# Side-chain changes in a minibinder against a response regulator

The target is a Hyphomicrobiales response regulator containing a CheY-like receiver domain and an HTH DNA-binding domain.

Target sequence: MMVGLTGRAPEVSLPRPDGAPTPVAEGSDMHLIIVDDHPLFRDALSSAVRLAFPAADVEEADGIESACAALSRGRSIDLTLLDLTMQGVNGFDGLIAIRTRFPRIPVLVVSGLDDPRIVREALSHGAAGFVPKAAGKPVLIRAITDVLNGAVFVPEGLSGPAEAPGRKAGKPPIAERIAELTPQQVRVLLMIRQGKLNKQIAHELGVGDSTVKAHVSEILRKLGVISRTQIVIETANLDYDNIMSTLPSN

Starting binder sequence: GFAGLRRAVREAGNDPDLLMQAYMAIVRYHKRLLREGRATPRSRREFSSAVALALRYLLRAMQ

Computed backbone of the complex, before any changes:
Amino acid sequence: MMVGLTGRAPEVSLPRPDGAPTPVAEGSDMHLIIVDDHPLFRDALSSAVRLAFPAADVEEADGIESACAALSRGRSIDLTLLDLTMQGVNGFDGLIAIRTRFPRIPVLVVSGLDDPRIVREALSHGAAGFVPKAAGKPVLIRAITDVLNGAVFVPEGLSGPAEAPGRKAGKPPIAERIAELTPQQVRVLLMIRQGKLNKQIAHELGVGDSTVKAHVSEILRKLGVISRTQIVIETANLDYDNIMSTLPSN
Amino acid sequence: GFAGLRRAVREAGNDPDLLMQAYMAIVRYHKRLLREGRATPRSRREFSSAVALALRYLLRAMQ
């Protein structure tokens, strides 16, 4: 019998959605980053990880910007532990940012939230798993182990069958949200993606800066995001997947 | 119908303005399907593709 068919997956784990590389074995040298702006909780997480995985190199970040800086340094990172509820970060924006910019690094969400809709939305944004902060150390250690072995971790009781009617929590696909923009708003969106500043956009459109700011505000509202960076992140996968599937050969 | 929309894409050739207009018509068609509760998983994938192509050809037309 083939070894992989014996069904040793954790009872709540799901296959990884993104085909990330198989992590190194448990107890090997590994490098984790913990992203949480609560110093006492971050220290507790770091201590629990170091106790369970003594050979691990544990790096800490207190926000999305410092996390992205650490991830950009080109060091091999095996796993990111990410808090969803950080100051200045709304909803899933941090998860989306890290997953879009660093798609090969699995992200395990560790959060004070335990609503199944929030768990489902985190997974839809490419999280490799979700652990409630209240779940305790043994659950956290199992989740880390499972994700490093290529599984998707979902807590028991929050993994319910996908048959909950009317449970499409979260935002529509990005293409459907873009379709709600006016033609002028789509032009502004494209210029934002090109890295143009509001004054550059105003000049090219022949309008005042306040008009561009109004367009940007409506784009943010219709896309369900709060920043220009999130506009770029939210729309990035649309371009990649559809461009690759529809381009003639270059 | 949808067949007519696909023909408009073929007839646009390589003209970015015509291609953008043809894909925007496809976008409006799928938007109507969503509004009427008639979208399928296939039609939602086609919707996503049409939005991406409309954006690409709009970008080309702006240059």

All structures and binding effects here come from computation, not measurement.

## Step 1: L58→Q

L58 lies in the binder's third helix, and its contacts are unknown because the starting design cannot be placed reliably on the target. Introducing L58→Q is predicted to raise binding, and the variant becomes the incumbent, the design on which further changes are made. Q58 rests against target V186 and L190. These nonpolar partners do not explain why glutamine helps.

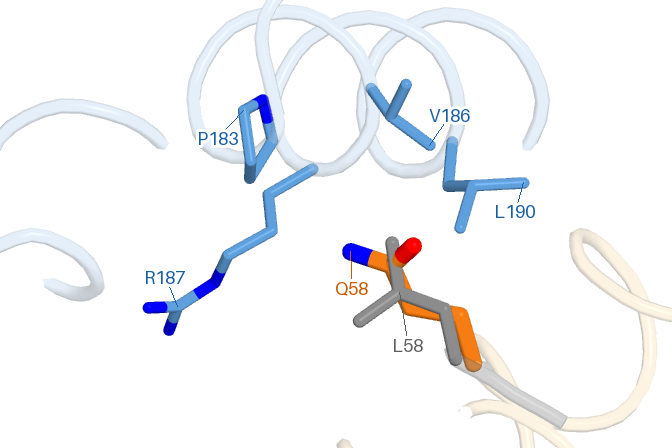
L58→Q beside target P183, V186, R187 and L190, with the old side chain gray, the new one orange and target residues blue. Here and below, any dashes link polar atoms that lie close in one sampled model; only those that persist from model to model count as bonds in the text.

## Step 2: A52→N + L55→E

In helix 3, binder A52 contacts target L238 and I243, while L55 contacts target I178 and L190. The variant is computed to be strongly affinity-reducing and is dropped. No dependable pose emerges. Burying an amide and a charge among hydrophobic residues is probably costly, though their separate effects are unknown.

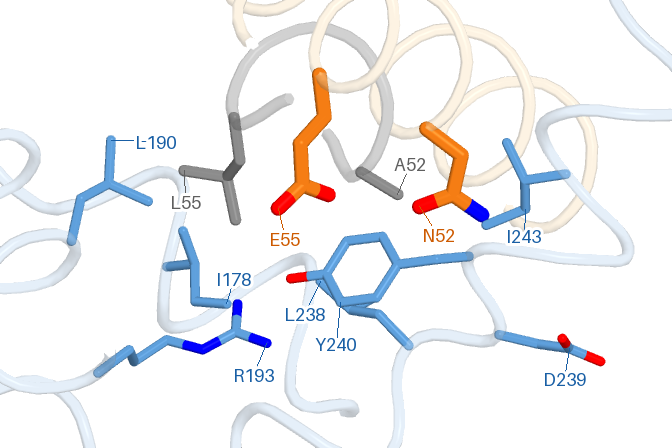
A52→N + L55→E overlaid on the earlier pose, near target I178, L190, L238 and I243.

## Step 3: L55→V + M62→L

Binder L55 meets target I178 and L190, and M62, two turns along, meets target R187 and M191. With both changes in place, the target is predicted to be engaged far worse than by the incumbent, which stays. The variant has no reliable placement. Both replacements are nonpolar but shorter, suggesting that reach or shape matters at one or both positions.

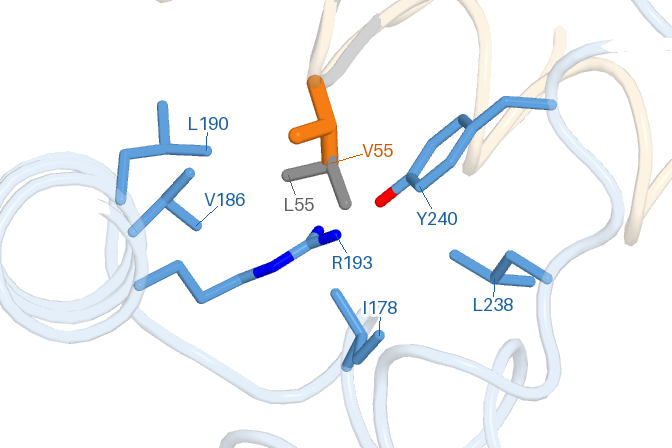
L55→V overlaid on the earlier pose, near target I178, V186 and L190.

## Step 4: L19→Q

Binder L19, in helix 2, has no consistent partner on the target. The L19→Q variant is expected to bind about as strongly as the incumbent and is not kept. Q19 also lacks a partner, yet the pose shifts, separating binder A52 from target I243 and binder L53 from target L247. Those contacts appear dispensable here.

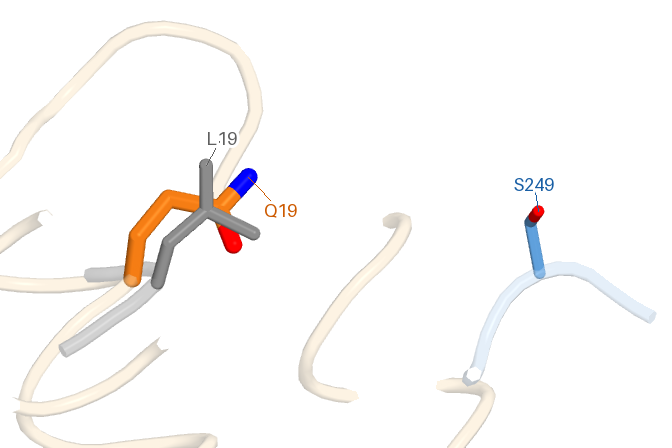
L19→Q with target S249.

## Step 5: L59→G

Binder L59, in helix 3, only grazes target L190 and Q194. Introducing L59→G is predicted to raise binding greatly, so the incumbent now carries Q58 and G59.

The backbone of G59 hydrogen-bonds to target Q194, and the binder shifts, bringing its M20 against target P183, V186 and R187. Binder K31 loses a hydrogen bond to the backbone of target A179, while binder L34 and F47 leave target E176 and A179, respectively. Glycine usually destabilizes helices, so the gain plausibly comes from removing a branched side chain that obstructs a better seating.

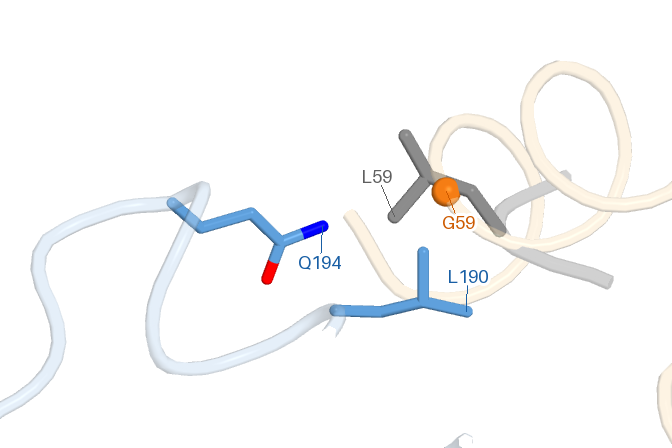
L59→G beside target L190 and Q194.

## Step 6: P41→D

Binder P41, early in helix 3, makes no lasting target contact. In the modelled complex, P41→D is roughly affinity-neutral, and the incumbent stays. D41 likewise finds no partner. Both residues suit the beginning of a helix, which may explain the tolerance.

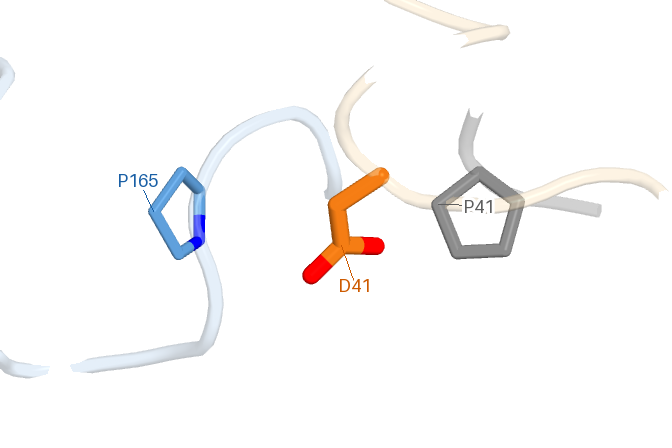
P41→D with target P165.

## Step 7: L19→Q

Binder L19 still has no regular target contact in the incumbent carrying G59. With L19→Q in place, predicted engagement is far worse, and the change is rejected. The variant cannot be docked with confidence. Contacts do not explain the contrast with step 4, but evidently a change tolerated in one background need not be tolerated in another.

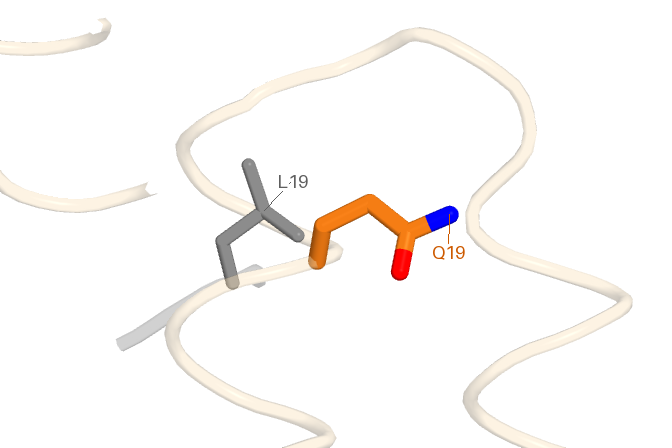
L19→Q overlaid on the earlier pose, with no target residue close enough to draw.

## Step 8: S49→A

Binder S49, in helix 3, brushes target N242 and the loop residue S245. The S49→A variant is expected to bind about as strongly and is set aside. A49 retains only a light touch on target N242, so the serine hydroxyl probably contributes little.

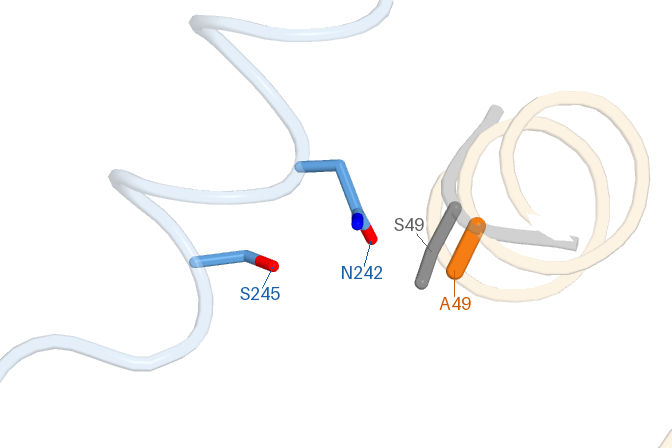
S49→A beside target N242 and S245.

## Step 9: L19→Q + Q58→L

Binder L19 has no stable partner, while Q58, here reverting to its starting identity, lies against target L190. Introducing both changes is predicted to raise binding. The new incumbent carries Q19, L58 and G59.

Q19 remains without a partner, L58 meets target L190, and binder M24 loses contact with target P183. This variant differs from that of step 7 only at position 58, so leucine earns the credit in the presence of Q19 and G59. It may match the nonpolar L190 better in this pose, although step 1 shows the opposite preference in the starting background.

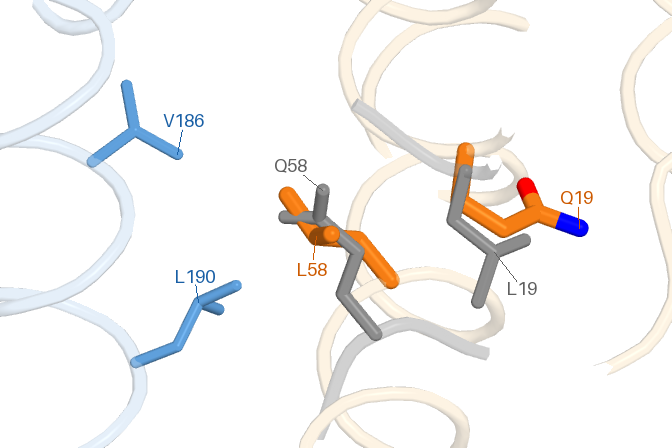
L19→Q + Q58→L with target V186 and L190.

## Step 10: R10→K + F47→I

Binder R10, in helix 1, has no persistent target contact, whereas F47, in helix 3, leans on target A175 and E176. The pair is computed to be strongly affinity-reducing and is discarded. The binder adopts a different pose in which neither new residue holds a contact. Losing the broad aromatic ring is the likelier cause, but this step does not isolate it.

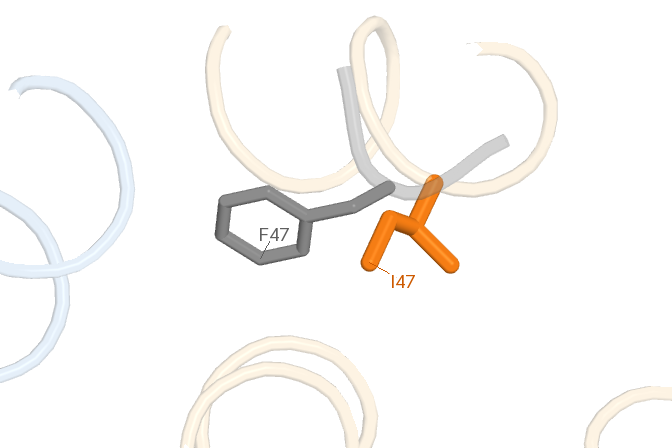
F47→I with the old binder overlaid on the new pose and no target residue close enough to draw.

## Step 11: L58→Y + Q63→D

Binder L58 contacts target L190, and the terminal Q63 skims target Q194. With these changes in place, the target is predicted to be engaged far worse than by the incumbent, which is retained. No trustworthy pose results. Tyrosine may be too bulky beside L190, or the added negative charge may be unfavorable at the helix's C-terminal end.

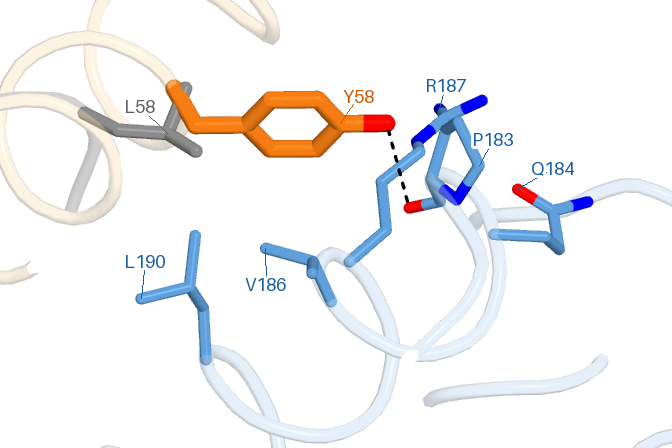
L58→Y near target P183, V186, R187 and L190.

## Step 12: F47→D

Binder F47 sits against target A175 and E176. The F47→D variant is expected to bind much less strongly and is dropped. Its placement is uncertain. Aspartate removes the ring's packing surface and would put a negative charge near the acidic E176, either of which could explain the loss. This single change supports the suspicion about F47 in step 10.

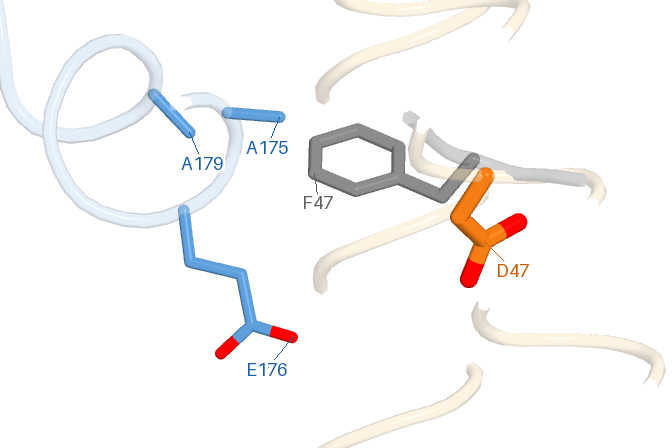
F47→D overlaid on the earlier pose, beside target A175, E176 and A179.

## Step 13: L55→Y + R60→Y

In helix 3, binder L55 contacts target I178, while R60 has no regular partner. Introducing the two tyrosines is predicted to lower binding sharply, so the incumbent stands.

In a shifted pose, Y55 meets target L189, L190, R193 and L238 and hydrogen-bonds to R193. Binder M24 regains target P183, and Y60 finds no partner. New contacts thus need not improve a design. The large ring at 55 may displace the helix from a better position, though an effect of Y60 cannot be excluded.

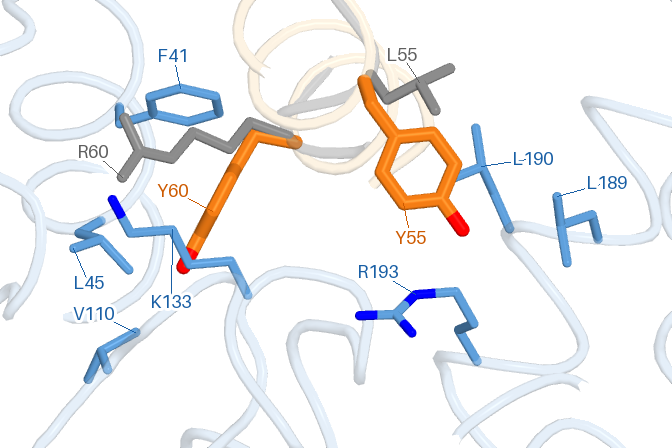
L55→Y + R60→Y with the old binder overlaid on the new pose, near target L189, L190 and R193.

## Step 14: R56→E

Binder R56, in helix 3, just reaches target N242. In the modelled complex, R56→E is about affinity-neutral and is not adopted. E56 makes no sustained contact. Tolerance of a charge reversal suggests that this position adds little electrostatic attraction.

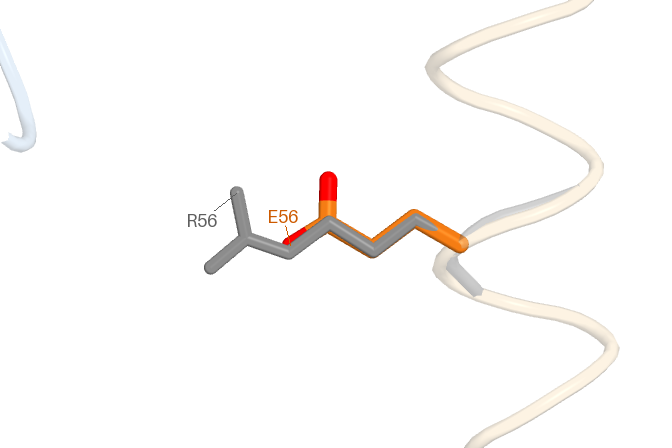
R56→E with the old binder overlaid on the new pose and no target residue within drawing range.

## Step 15: S49→I

Binder S49 now has only a glancing contact with target S245. With S49→I in place, the target is predicted to be engaged about as well as by the incumbent, which stays. I49 settles against target L247, and binder F47 gains target A179. The added packing may be too peripheral to matter.

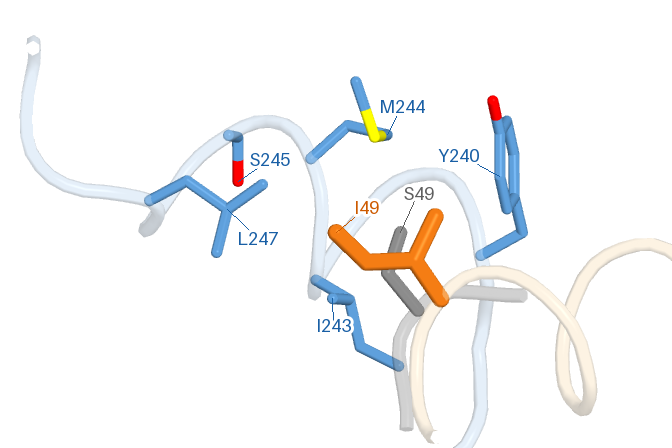
S49→I near target I243, S245 and L247.

## Step 16: L53→Y + G59→M

In helix 3, binder L53 grazes target N242, and the G59 backbone hydrogen-bonds to target Q194. The variant is expected to bind about as strongly and is not carried forward.

Y53 has no lasting partner, while M59 preserves the backbone bond and lies against target L190 and Q194. As the pose shifts, binder D17 gains a salt bridge to target R187, and binder Y23 loses its hydrogen bond to the backbone of target I178. Position 59 therefore need not be tiny, at least alongside Y53. Flexible, unbranched methionine may fit where leucine is awkward.

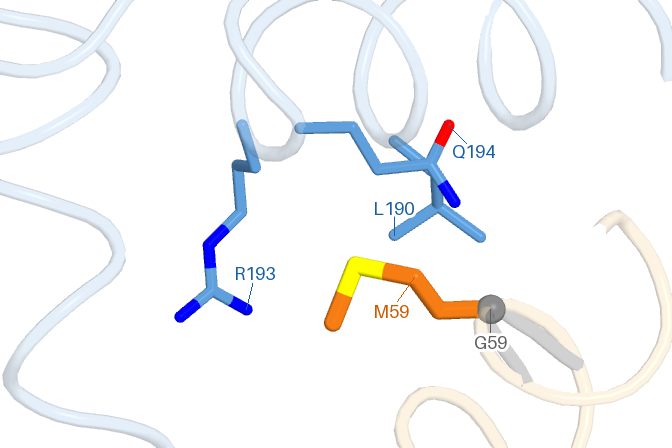
G59→M with the old binder overlaid on the new pose, near target L190, R193 and Q194.

## Step 17: S48→L + R56→M

Binder S48, in helix 3, lightly contacts target A175, L238 and D241, and R56 brushes target N242. Introducing the pair is predicted to lower binding greatly, and it is rejected. The pose shifts, leaving neither new residue in consistent contact. Since position 56 tolerates glutamate, crowding by leucine at 48 is the more plausible cause, though it is not tested alone.

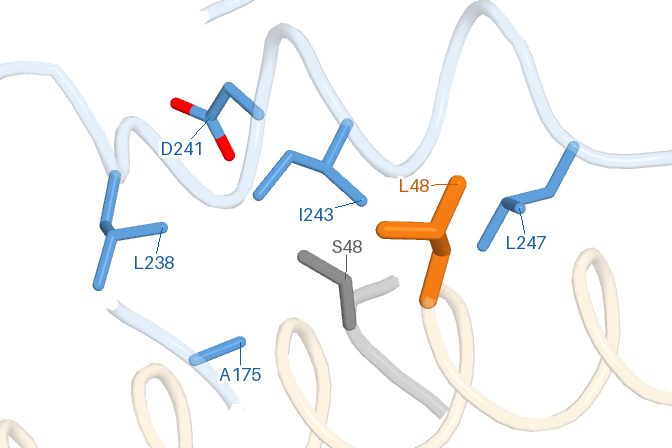
S48→L near target A175, L238 and D241.

## Step 18: R56→S

Binder R56 makes marginal contact with target N242. The R56→S variant is computed to be roughly affinity-neutral, leaving the incumbent in place. S56 touches N242 just as lightly, again suggesting that arginine's length and charge are unnecessary here.

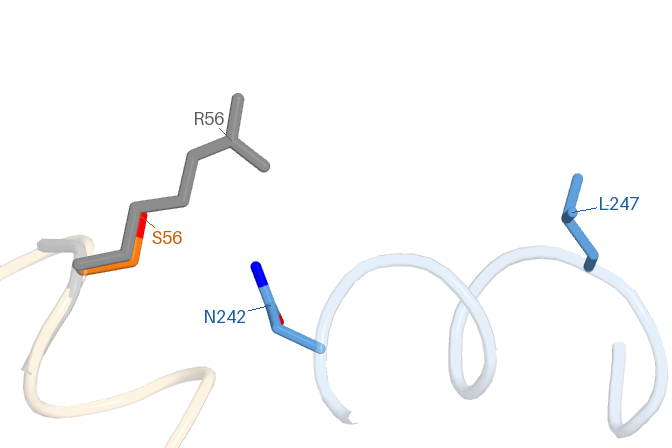
R56→S beside target N242 and L247.

## The design carrying L19→Q + L59→G

The best design overall is the incumbent from step 9. Position 58 has returned to leucine, so only L19→Q and L59→G distinguish it from the start. It is predicted to bind far better than the starting design, with a confidently modelled interface.

Final binder sequence: GFAGLRRAVREAGNDPDLQMQAYMAIVRYHKRLLREGRATPRSRREFSSAVALALRYLGRAMQ

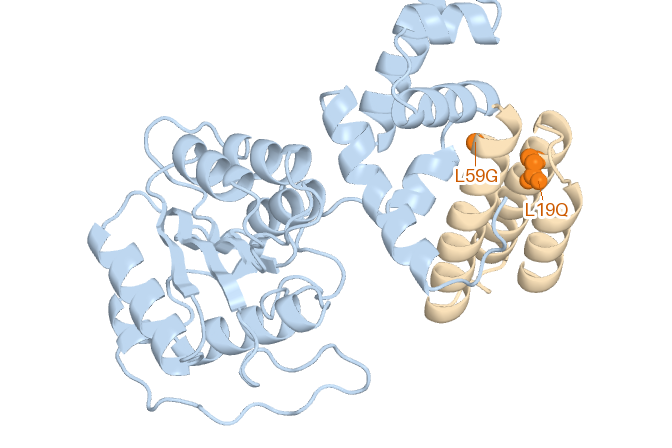
The whole final complex, with the target pale blue, the binder pale orange and side chains that differ from the start as orange spheres.

## What this target wants from a binder

The predictions favor a mostly nonpolar face on binder helices 2 and 3, laid against a helical surface of the target. On helix 3, F47 covers target A175 and E176, V51 and A52 meet target L238, and L55 meets target I178. Farther along, L58 contacts target L190, and M62 spans target R187, L190 and M191. Helix 2 adds M20 against target P183, V186 and R187, V27 against target A179, and Y23 against target V186 with a hydrogen bond to the I178 backbone. Binder K31 and R44 form salt bridges with target E180 and E176, respectively, although these and the helix 2 contacts are not tested by substitution.

The favored side chains are an aromatic ring at 47, small residues at 48 and 52, leucine at 55 and methionine at 62, with most of this evidence coming from paired changes. At 59, glycine is strongly preferred to leucine, and methionine appears acceptable, both allowing a backbone hydrogen bond to target Q194. Positions 19 and 58 depend on their background, with leucine preferred at 58 once Q19 and G59 are present. Positions 41, 49 and 56 tolerate the single changes tried.

The predictions argue against aspartate at 47 and, less directly, against polar residues at 52 and 55, shorter ones at 55 and 62, and extra bulk at 48, 55 or 58. They favor side chains that let the helices seat well over those that merely add contacts.